# Side-chain substitutions in a minibinder against SCO1/2

The target was protein SCO1/2 from Burkholderiales.

Target sequence: MQRRYFISTLAAALTVLATAAPGMAAPAYNGIDVTGAAIGPDYQLFYADGKPASLRDFKGKYVMLFFGFTQCPDVCPTALSRAVEIKRLLGADGNKLQIVFATVDPERDTGPLLAEYMRAFDPTFVSVRGNLAQTAKAAADFKIFYRKVPSGSSYTMDHTAITYVFDADSKIRLAFKHDQSAQQCADDLRKLMAPARPTSFLKGLFQ

Starting minibinder: QEEIEELDVDDLGDEIYIEEILPKNSPHKEFYDFLFEQSKSIALRAALDAAGSLDAYDPVEKIYEKGDNVYRIFRTKRK

Folding the sequences together gives this model.
């Protein structure tokens, strides 16, 4: 009985290839479409300077939210370097994108350290942090698992590696897998932005 | 409502248990399956860290339907 669900997928795939019509096909994203999923919807965290933080502070912008930590040797710098390249690939539309880095390691990731870490990638990138309880709640609400891993006389962190994309109304839309290229992410973001292509860019050209 | 995949590390003792419960027609199945694989990967890495590379846990994974839901379970216990 369980095997019956796979048979319909094969028949549908063949039909879709033969019958694609203009205006009826919504283009698939390279990332995962999570529109309407119970992710977030917000956190109870603080900026590097200690001010209360909310995803709604970026209303009018698309937000890429990534959970990581500054002592991560590969996954976090790779995700942030990818975000730098995504902003570059978007050209003028890159001004509509905000990157937010939420630490899962607040005991070591102080506000000043996070501010310095973000500055190494892009002056527009922001970080958020909280205490241990606030971190645990934010991670749970965003479906992020994390744990300490002993490493020599100290520790590293293991955590879910995913980037969430919120639209200009602070609504969850996409999840980027860590292995998506910057070009694939940028293509998804252009598609997501298409109905609201910035008129300010065009106004700048015709002023 | 869709069930959130959850890894309960506070109660693990010698056992890791991950469960996903989704409606058959969940619009977010791809996302929750991806989270399940992420959680499973982290859980197996934790087991390897605790026991070393040769002392694997006994992993069991199964998928089954019950009523209108699909259950996906990953369990492992230290030998």
């Amino acid at each position: 009985m369980q095997r019956r669900y796979f048979i319909s997928t094969l028949a549908a795939a063949l039909t879709v290839l033969a019958t694609a019509a203009p205006g009826m096909a919504a283009p698939a994203y390279n990332g995962i479409d999570v529109t309407g999923a119970a992710i977030g919807p917000d956190y109870q965290l603080f900026y590097a300077d200690g001010k209360p933080a909310s995803l709604r502070d970026f209303k009018g912008k698309y937000v890429m939210l990534f959970f990581g930590f500054t002592q991560c040797p590969d996954v976090c710098p790779t995700a942030l370097s990818r975000a730098v390249e995504i902003k570059r690939l978007l050209g003028a539309d890159g001004n509509k994108l905000q990157i937010v880095f939420a630490t899962v390691d607040p005991e070591r990731d102080t506000g000043p350290l996070l501010a310095e870490y973000m500055r190494a990638f892009d002056p527009t990138f922001v970080s958020v942090r909280g205490n241990l309880a606030q971190t645990a709640k934010a991670a749970a609400d965003f479906k992020i698992f994390y744990r300490k891993v002993p490493s020599g006389s100290s520790y590293t962190m293991d955590h879910t590696a995913i980037t969430y994309v919120f639209d200009a109304d602070s609504k969850i839309r996409l999840a980027f897998k860590h292995d998506q290229s910057a070009q694939q992410c940028a293509d998804d973001l252009r598609k997501l932005m298409a109905p609201a292509r910035p008129t300010s860019f065009l106004k700048g050209l015709f002023q | 409502q869709e069930e959130i995949e959850e890894l309960d590390v506070d109660d693990l003792g010698d056992e890791i248990y991950i469960e996903e419960i989704l409606p058959k027609n969940s619009p977010h199945k791809e996302f929750y399956d991806f989270l399940f694989e992420q959680s499973k990967s982290i859980a197996l890495r934790a087991a390897l860290d605790a026991a070393g590379s040769l002392d694997a846990y006994d992993p069991v994974e199964k998928i089954y339907e019950k009523g209108d839901n699909v259950y996906r379970i990953f369990r492992t216990k230290r030998k």

All structures and outcomes below were predicted computationally, without experimental confirmation.

## Round 1: Ile42Val

Within the binder, Ile42Val left predicted affinity about the same, and the starting design remained the parent, the best design so far. From the binder's helix, Ile42 had rested against target Phe145, Arg147, Asp158 and His159. In a different pose, valine kept all but Arg147, suggesting that a smaller branched hydrophobe sufficed.

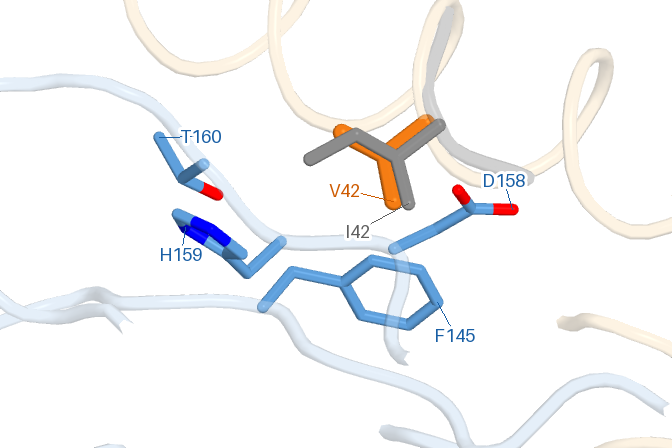
Ile42Val is shown with the old side chain in gray, the new in orange, and target Phe145, Asp158, His159 and Thr160 in blue. In every panel, a dashed line is a polar contact in that particular model; the text counts only contacts that most of the models share.

## Round 2: Arg45Pro

Carrying Arg45Pro, the design was predicted to bind more weakly than the parent. The salt bridge to target Asp158 disappeared, the pose shifted, and binder Ala46 left target Arg147. Proline lacks a backbone amide hydrogen, so distortion of the helix may have mattered more than the lost charge.

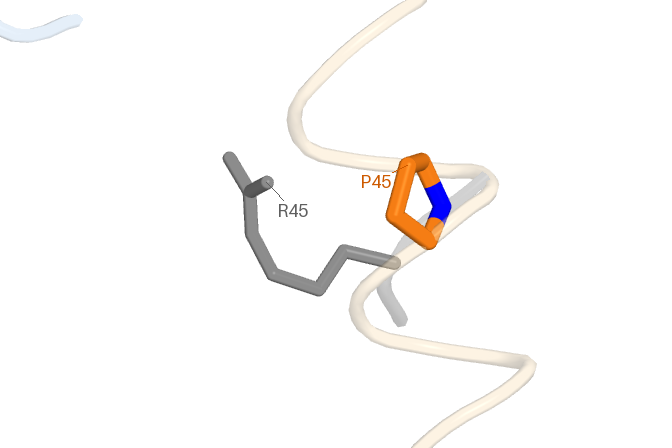
Arg45Pro is shown with the old binder overlaid on the new pose.

## Round 3: Leu7Val, His28Lys and Glu30Val

With Leu7Val, His28Lys and Glu30Val, the modelled complex weakened greatly. Binder His28 had lain against target Val34 and Ala37 and hydrogen-bonded to the backbone of Thr35. Binder Glu30 had touched target Ile32, while Leu7 had no stable partner. The variant could not be placed reliably, and no single substitution could be blamed.

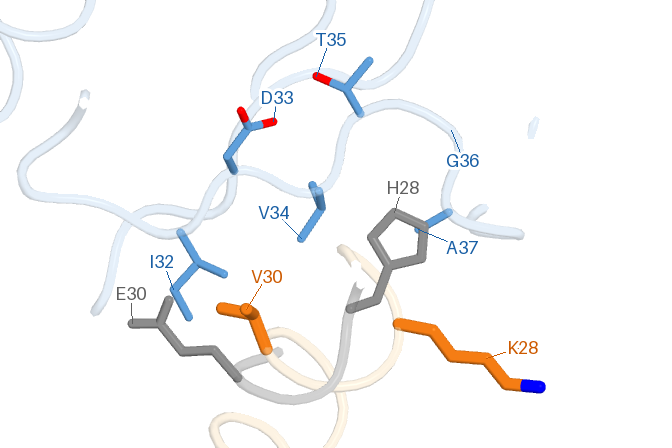
His28Lys and Glu30Val are shown beside target Ile32 through Ala37.

## Round 4: Glu65Thr

For Glu65Thr, the binding prediction was essentially unchanged, and the parent stayed. The pose shifted, but neither side chain at this strand position engaged the target.

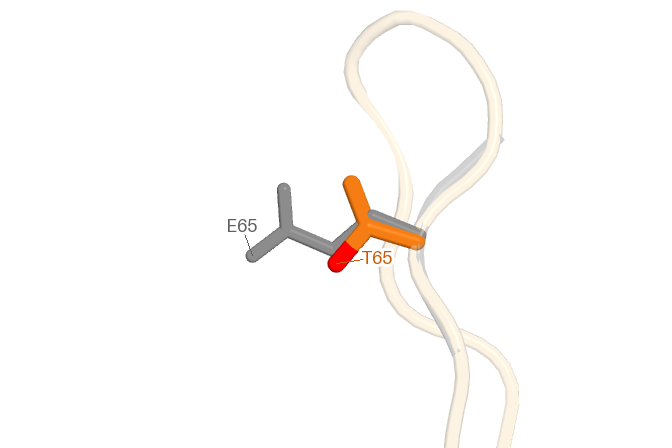
Glu65Thr is shown with the old binder overlaid on the new pose.

## Round 5: Phe34Tyr

Put simply, Phe34Tyr was predicted to make the binder stick more tightly, and this variant became the parent. In a different pose, the ring still lay against target Ile32, Ile162 and Lys177, and tyrosine added hydrogen bonds to the target backbone at Ala161 and His178. Its hydroxyl probably satisfied polar groups bordering the hydrophobic patch without sacrificing aromatic packing.

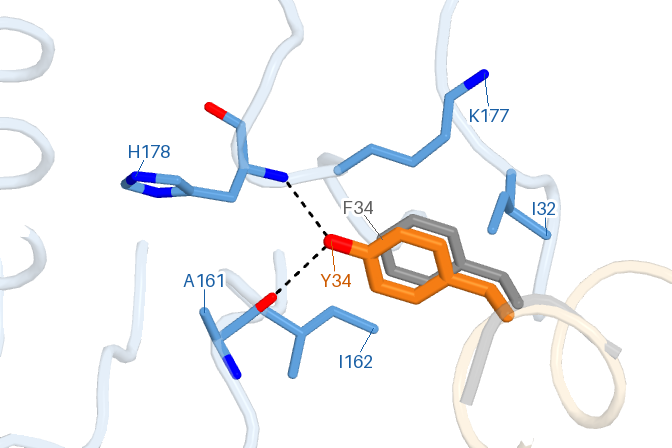
Phe34Tyr is shown among target Ile32, Ala161, Ile162, Lys177 and His178.

## Round 6: Glu5Thr

Against the parent, the Glu5Thr variant roughly tied on predicted affinity and was not kept. This loop glutamate had only grazed target Thr9, and threonine found no partner in the shifted pose, so there was apparently little to lose.

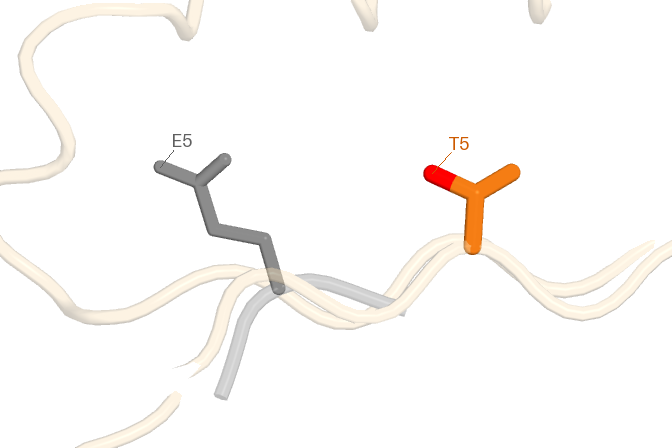
Glu5Thr is shown with the old binder overlaid on the new pose.

## Round 7: Pro27Thr

The Pro27Thr substitution decreased the binder's predicted affinity. The pose shifted, but neither residue made a lasting target contact, so contacts did not explain the loss. Proline may have stiffened the binder loop that presented His28.

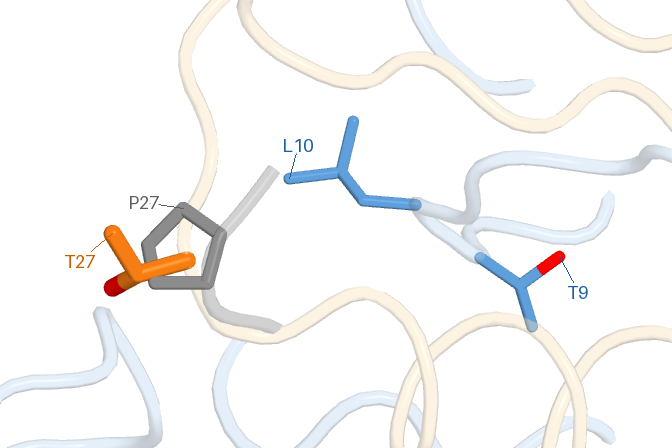
Pro27Thr is shown near target Thr9 and Leu10.

## Round 8: Leu12Asn

Carrying Leu12Asn, the design was expected to bind much like the parent, which was retained. Although the pose shifted, this loop position had no persistent target partner with either a hydrophobic or a polar side chain.

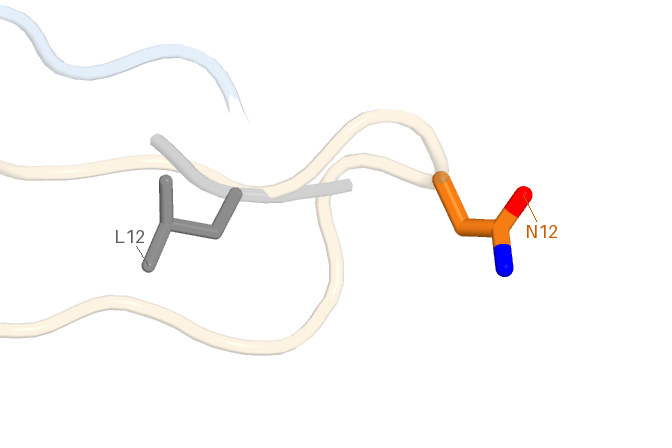
Leu12Asn is shown with the old binder overlaid on the new pose.

## Round 9: Leu35Lys

Owing to Leu35Lys, the modelled complex weakened sharply. Both side chains reached from the helix to target Lys143, but the pose changed. Leucine can cover the hydrocarbon stem of a lysine, whereas a second lysine probably brought like charges together.

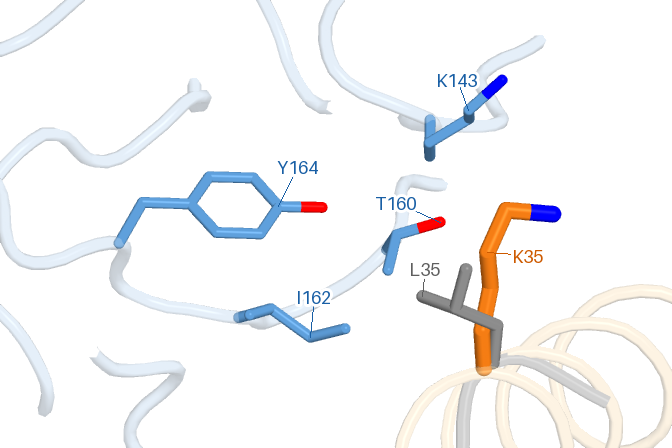
Leu35Lys is shown with target Lys143, Thr160, Ile162 and Tyr164.

## Round 10: Asp11Arg

For Asp11Arg, computed binding was about level with the parent, which stayed. Binder Asp11, on the first strand, had formed a salt bridge with target Arg147, which the new arginine merely brushed. Tolerance of a charge reversal suggested that this bridge contributed little overall.

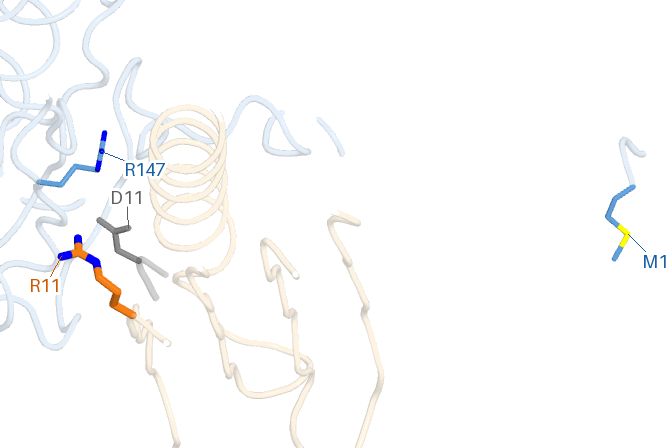
Asp11Arg is shown with target Met1 and Arg147.

## Round 11: Tyr34Gln

Tyr34Gln was predicted to make the binder stick far less tightly. In a different pose, glutamine touched only target Ile32, giving up the packing against Ile162 and Lys177 and the backbone hydrogen bonds to Ala161 and His178. A flexible amide apparently could not replace a hydroxyl held out on a rigid ring.

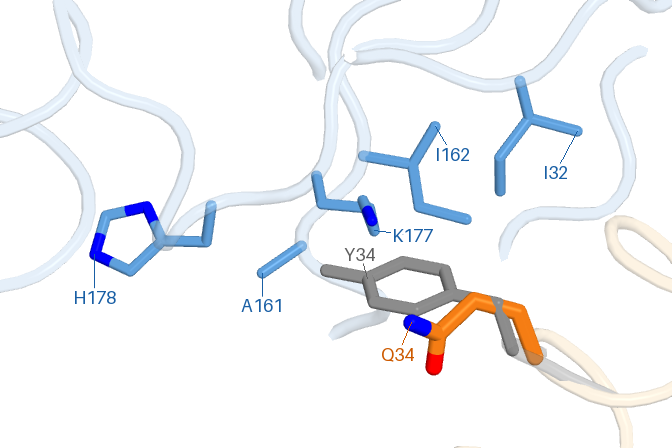
Tyr34Gln is shown among target Ile32, Ala161, Ile162, Lys177 and His178.

## Round 12: Glu2Leu, Tyr34Gly and Ala46Ser

Against the parent, the variant with Glu2Leu, Tyr34Gly and Ala46Ser lost heavily on predicted affinity. The pose changed, and glycine retained none of tyrosine's contacts. Binder position 2 lost a faint touch on target Ala11, while Ser46 still met target Arg147. Round 11 made the missing tyrosine the likeliest cause, although the glycine was not tested alone.

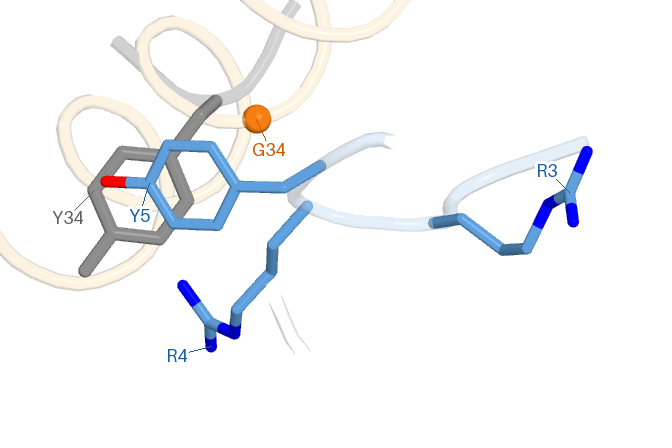
Tyr34Gly is shown near target Arg3, Arg4 and Tyr5, with the old binder overlaid on the new pose.

## Round 13: Glu5Phe, Val9Asn and Arg45Asn

Together, Glu5Phe, Val9Asn and Arg45Asn left predicted affinity about the same and were not kept. Binder position 9 let go of target Phe145, but binder Phe5 and Leu7 met that ring in the shifted pose, perhaps compensating. Binder Asn45 only skimmed target Asp158, so the salt bridge seemed dispensable in this combination.

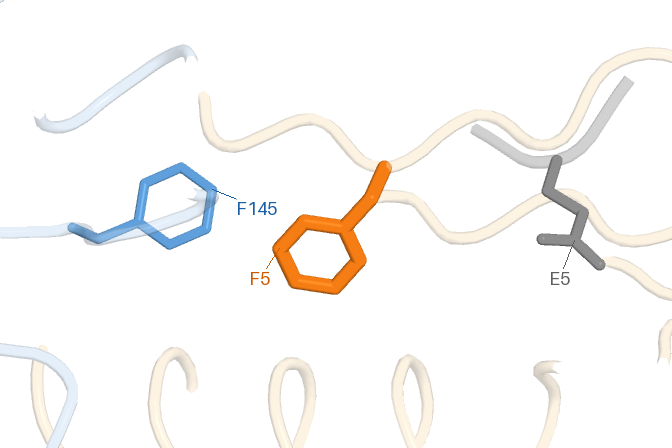
Glu5Phe is shown with target Phe145.

## Round 14: Gln38Arg

Carrying Gln38Arg, the design was predicted to be a much weaker binder than the parent. From the helix, Gln38 had rested on target Thr160 and hydrogen-bonded to the backbone of Ala161. In a different pose, arginine lost that bond and scarcely met Thr160. The site probably suited the shorter, neutral amide.

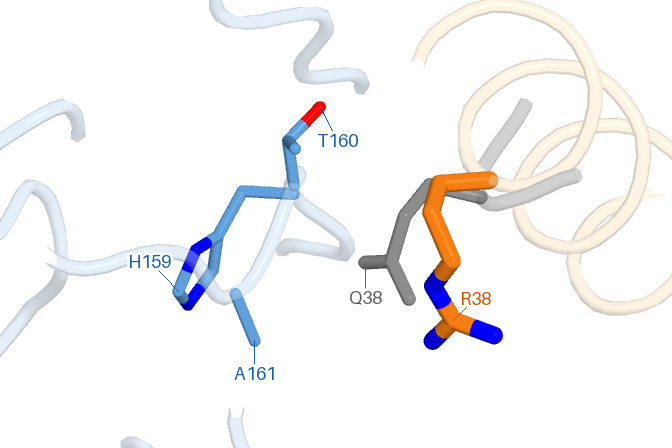
Gln38Arg is shown beside target His159, Thr160 and Ala161.

## Round 15: Phe31Val

Owing to Phe31Val, the modelled complex strengthened, and this variant became the parent. Phenylalanine had contacted target Val34, Ile39, Lys143, Ile162, Tyr164 and Ala175, whereas valine reached only Ile32, Val34 and Ile39. As the pose shifted, however, binder Glu5 gained packing and a backbone hydrogen bond at target Ala38, and binder Leu7 met target Lys143. The smaller side chain may have let the rest of the binder settle more favorably.

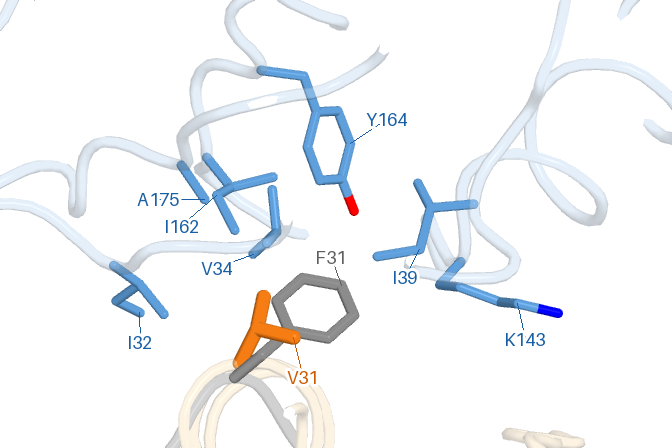
Phe31Val is shown among target Ile32, Val34, Ile39, Lys143, Ile162, Tyr164 and Ala175.

## Round 16: Val9Gln

For Val9Gln, predicted binding fell far below the parent's. Valine had rested on target Phe145, while glutamine only grazed target Lys148. The pose shifted, and the contacts just gained by binder Glu5 and Leu7 vanished. A polar residue here may have cost more than in round 13 because no other hydrophobic side chain moved onto Phe145.

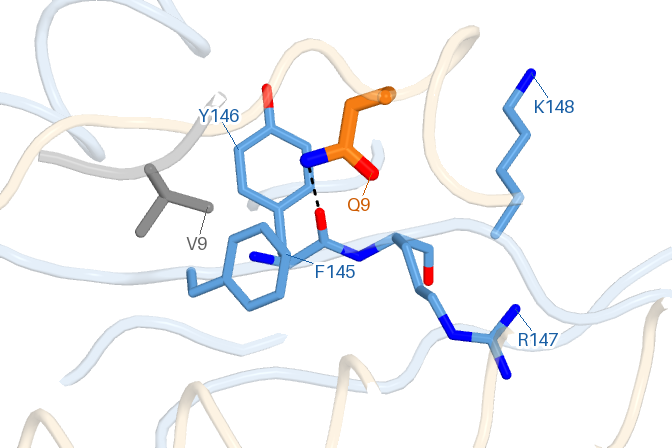
Val9Gln is shown with target Phe145, Tyr146, Arg147 and Lys148.

## Round 17: Asp8Thr, Asp10Ile and Ile73Thr

Asp8Thr, Asp10Ile and Ile73Thr together were predicted to make the binder stick more tightly, and all were kept. None of these strand positions held a target contact before or after. Elsewhere, binder Glu5 gained packing on target Ala37, as did binder Arg45 on target Asp158. Binder His28 lost its links to target Thr35 and Gly36, and binder Val31 left target Ile39. These mixed changes did not explain the gain. Replacing aspartates with β-branched residues may have steadied the first strand, but no substitution was isolated.

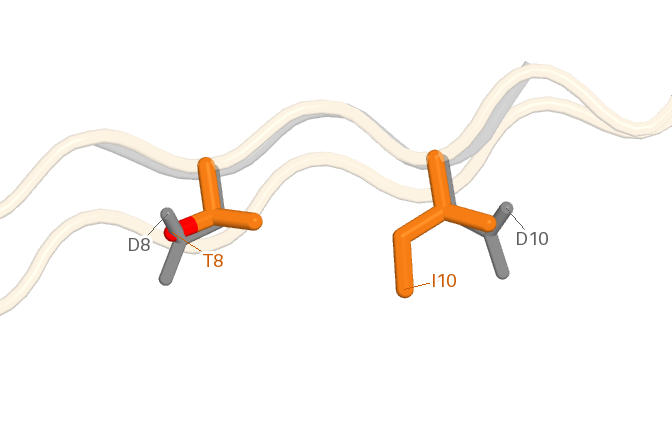
Asp8Thr and Asp10Ile are shown in close-up.

## The resulting design

The round 17 variant was the best overall, with predicted binding far better than the start's. It carried Asp8Thr, Asp10Ile, Phe31Val, Phe34Tyr and Ile73Thr.

Final sequence: QEEIEELTVIDLGDEIYIEEILPKNSPHKEVYDYLFEQSKSIALRAALDAAGSLDAYDPVEKIYEKGDNVYRTFRTKRK

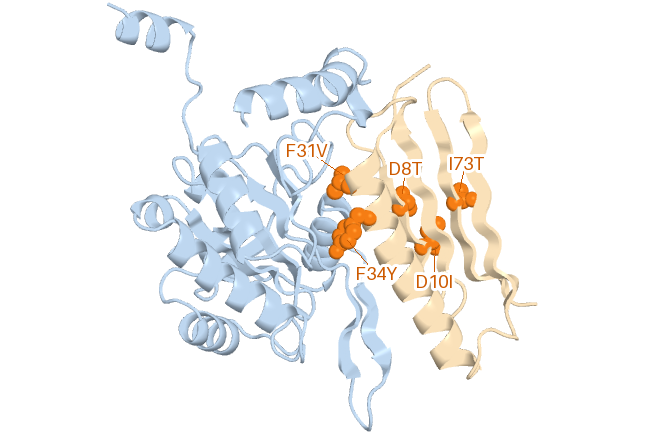
The whole final complex is shown with the target pale blue, the binder pale orange, and side chains that differ from the start as orange spheres.

## What this target wants from a binder

The predictions favored an interface carried by the binder's helix. Position 34 did best as tyrosine, which combined packing on target Ile162 and Lys177 with hydrogen bonds to the target backbone. Position 35 favored hydrophobic leucine beside target Lys143, and position 38 a glutamine bonded to the backbone of target Ala161. Compact valine outperformed phenylalanine at position 31, while either isoleucine or valine served at 42.

Outside the helix, the predictions favored hydrophobic cover for target Phe145, supplied in part by binder Val9, along with the binder's Pro27 and its combination of Thr8, Ile10 and Thr73. The salt bridges from binder Asp11 and Arg45 appeared less important.

The changes to avoid, as modelled, were loss of the ring at binder position 34, lysine at 35, arginine at 38, proline at 45, an uncompensated polar residue at 9, and the combination of Leu7Val, His28Lys and Glu30Val.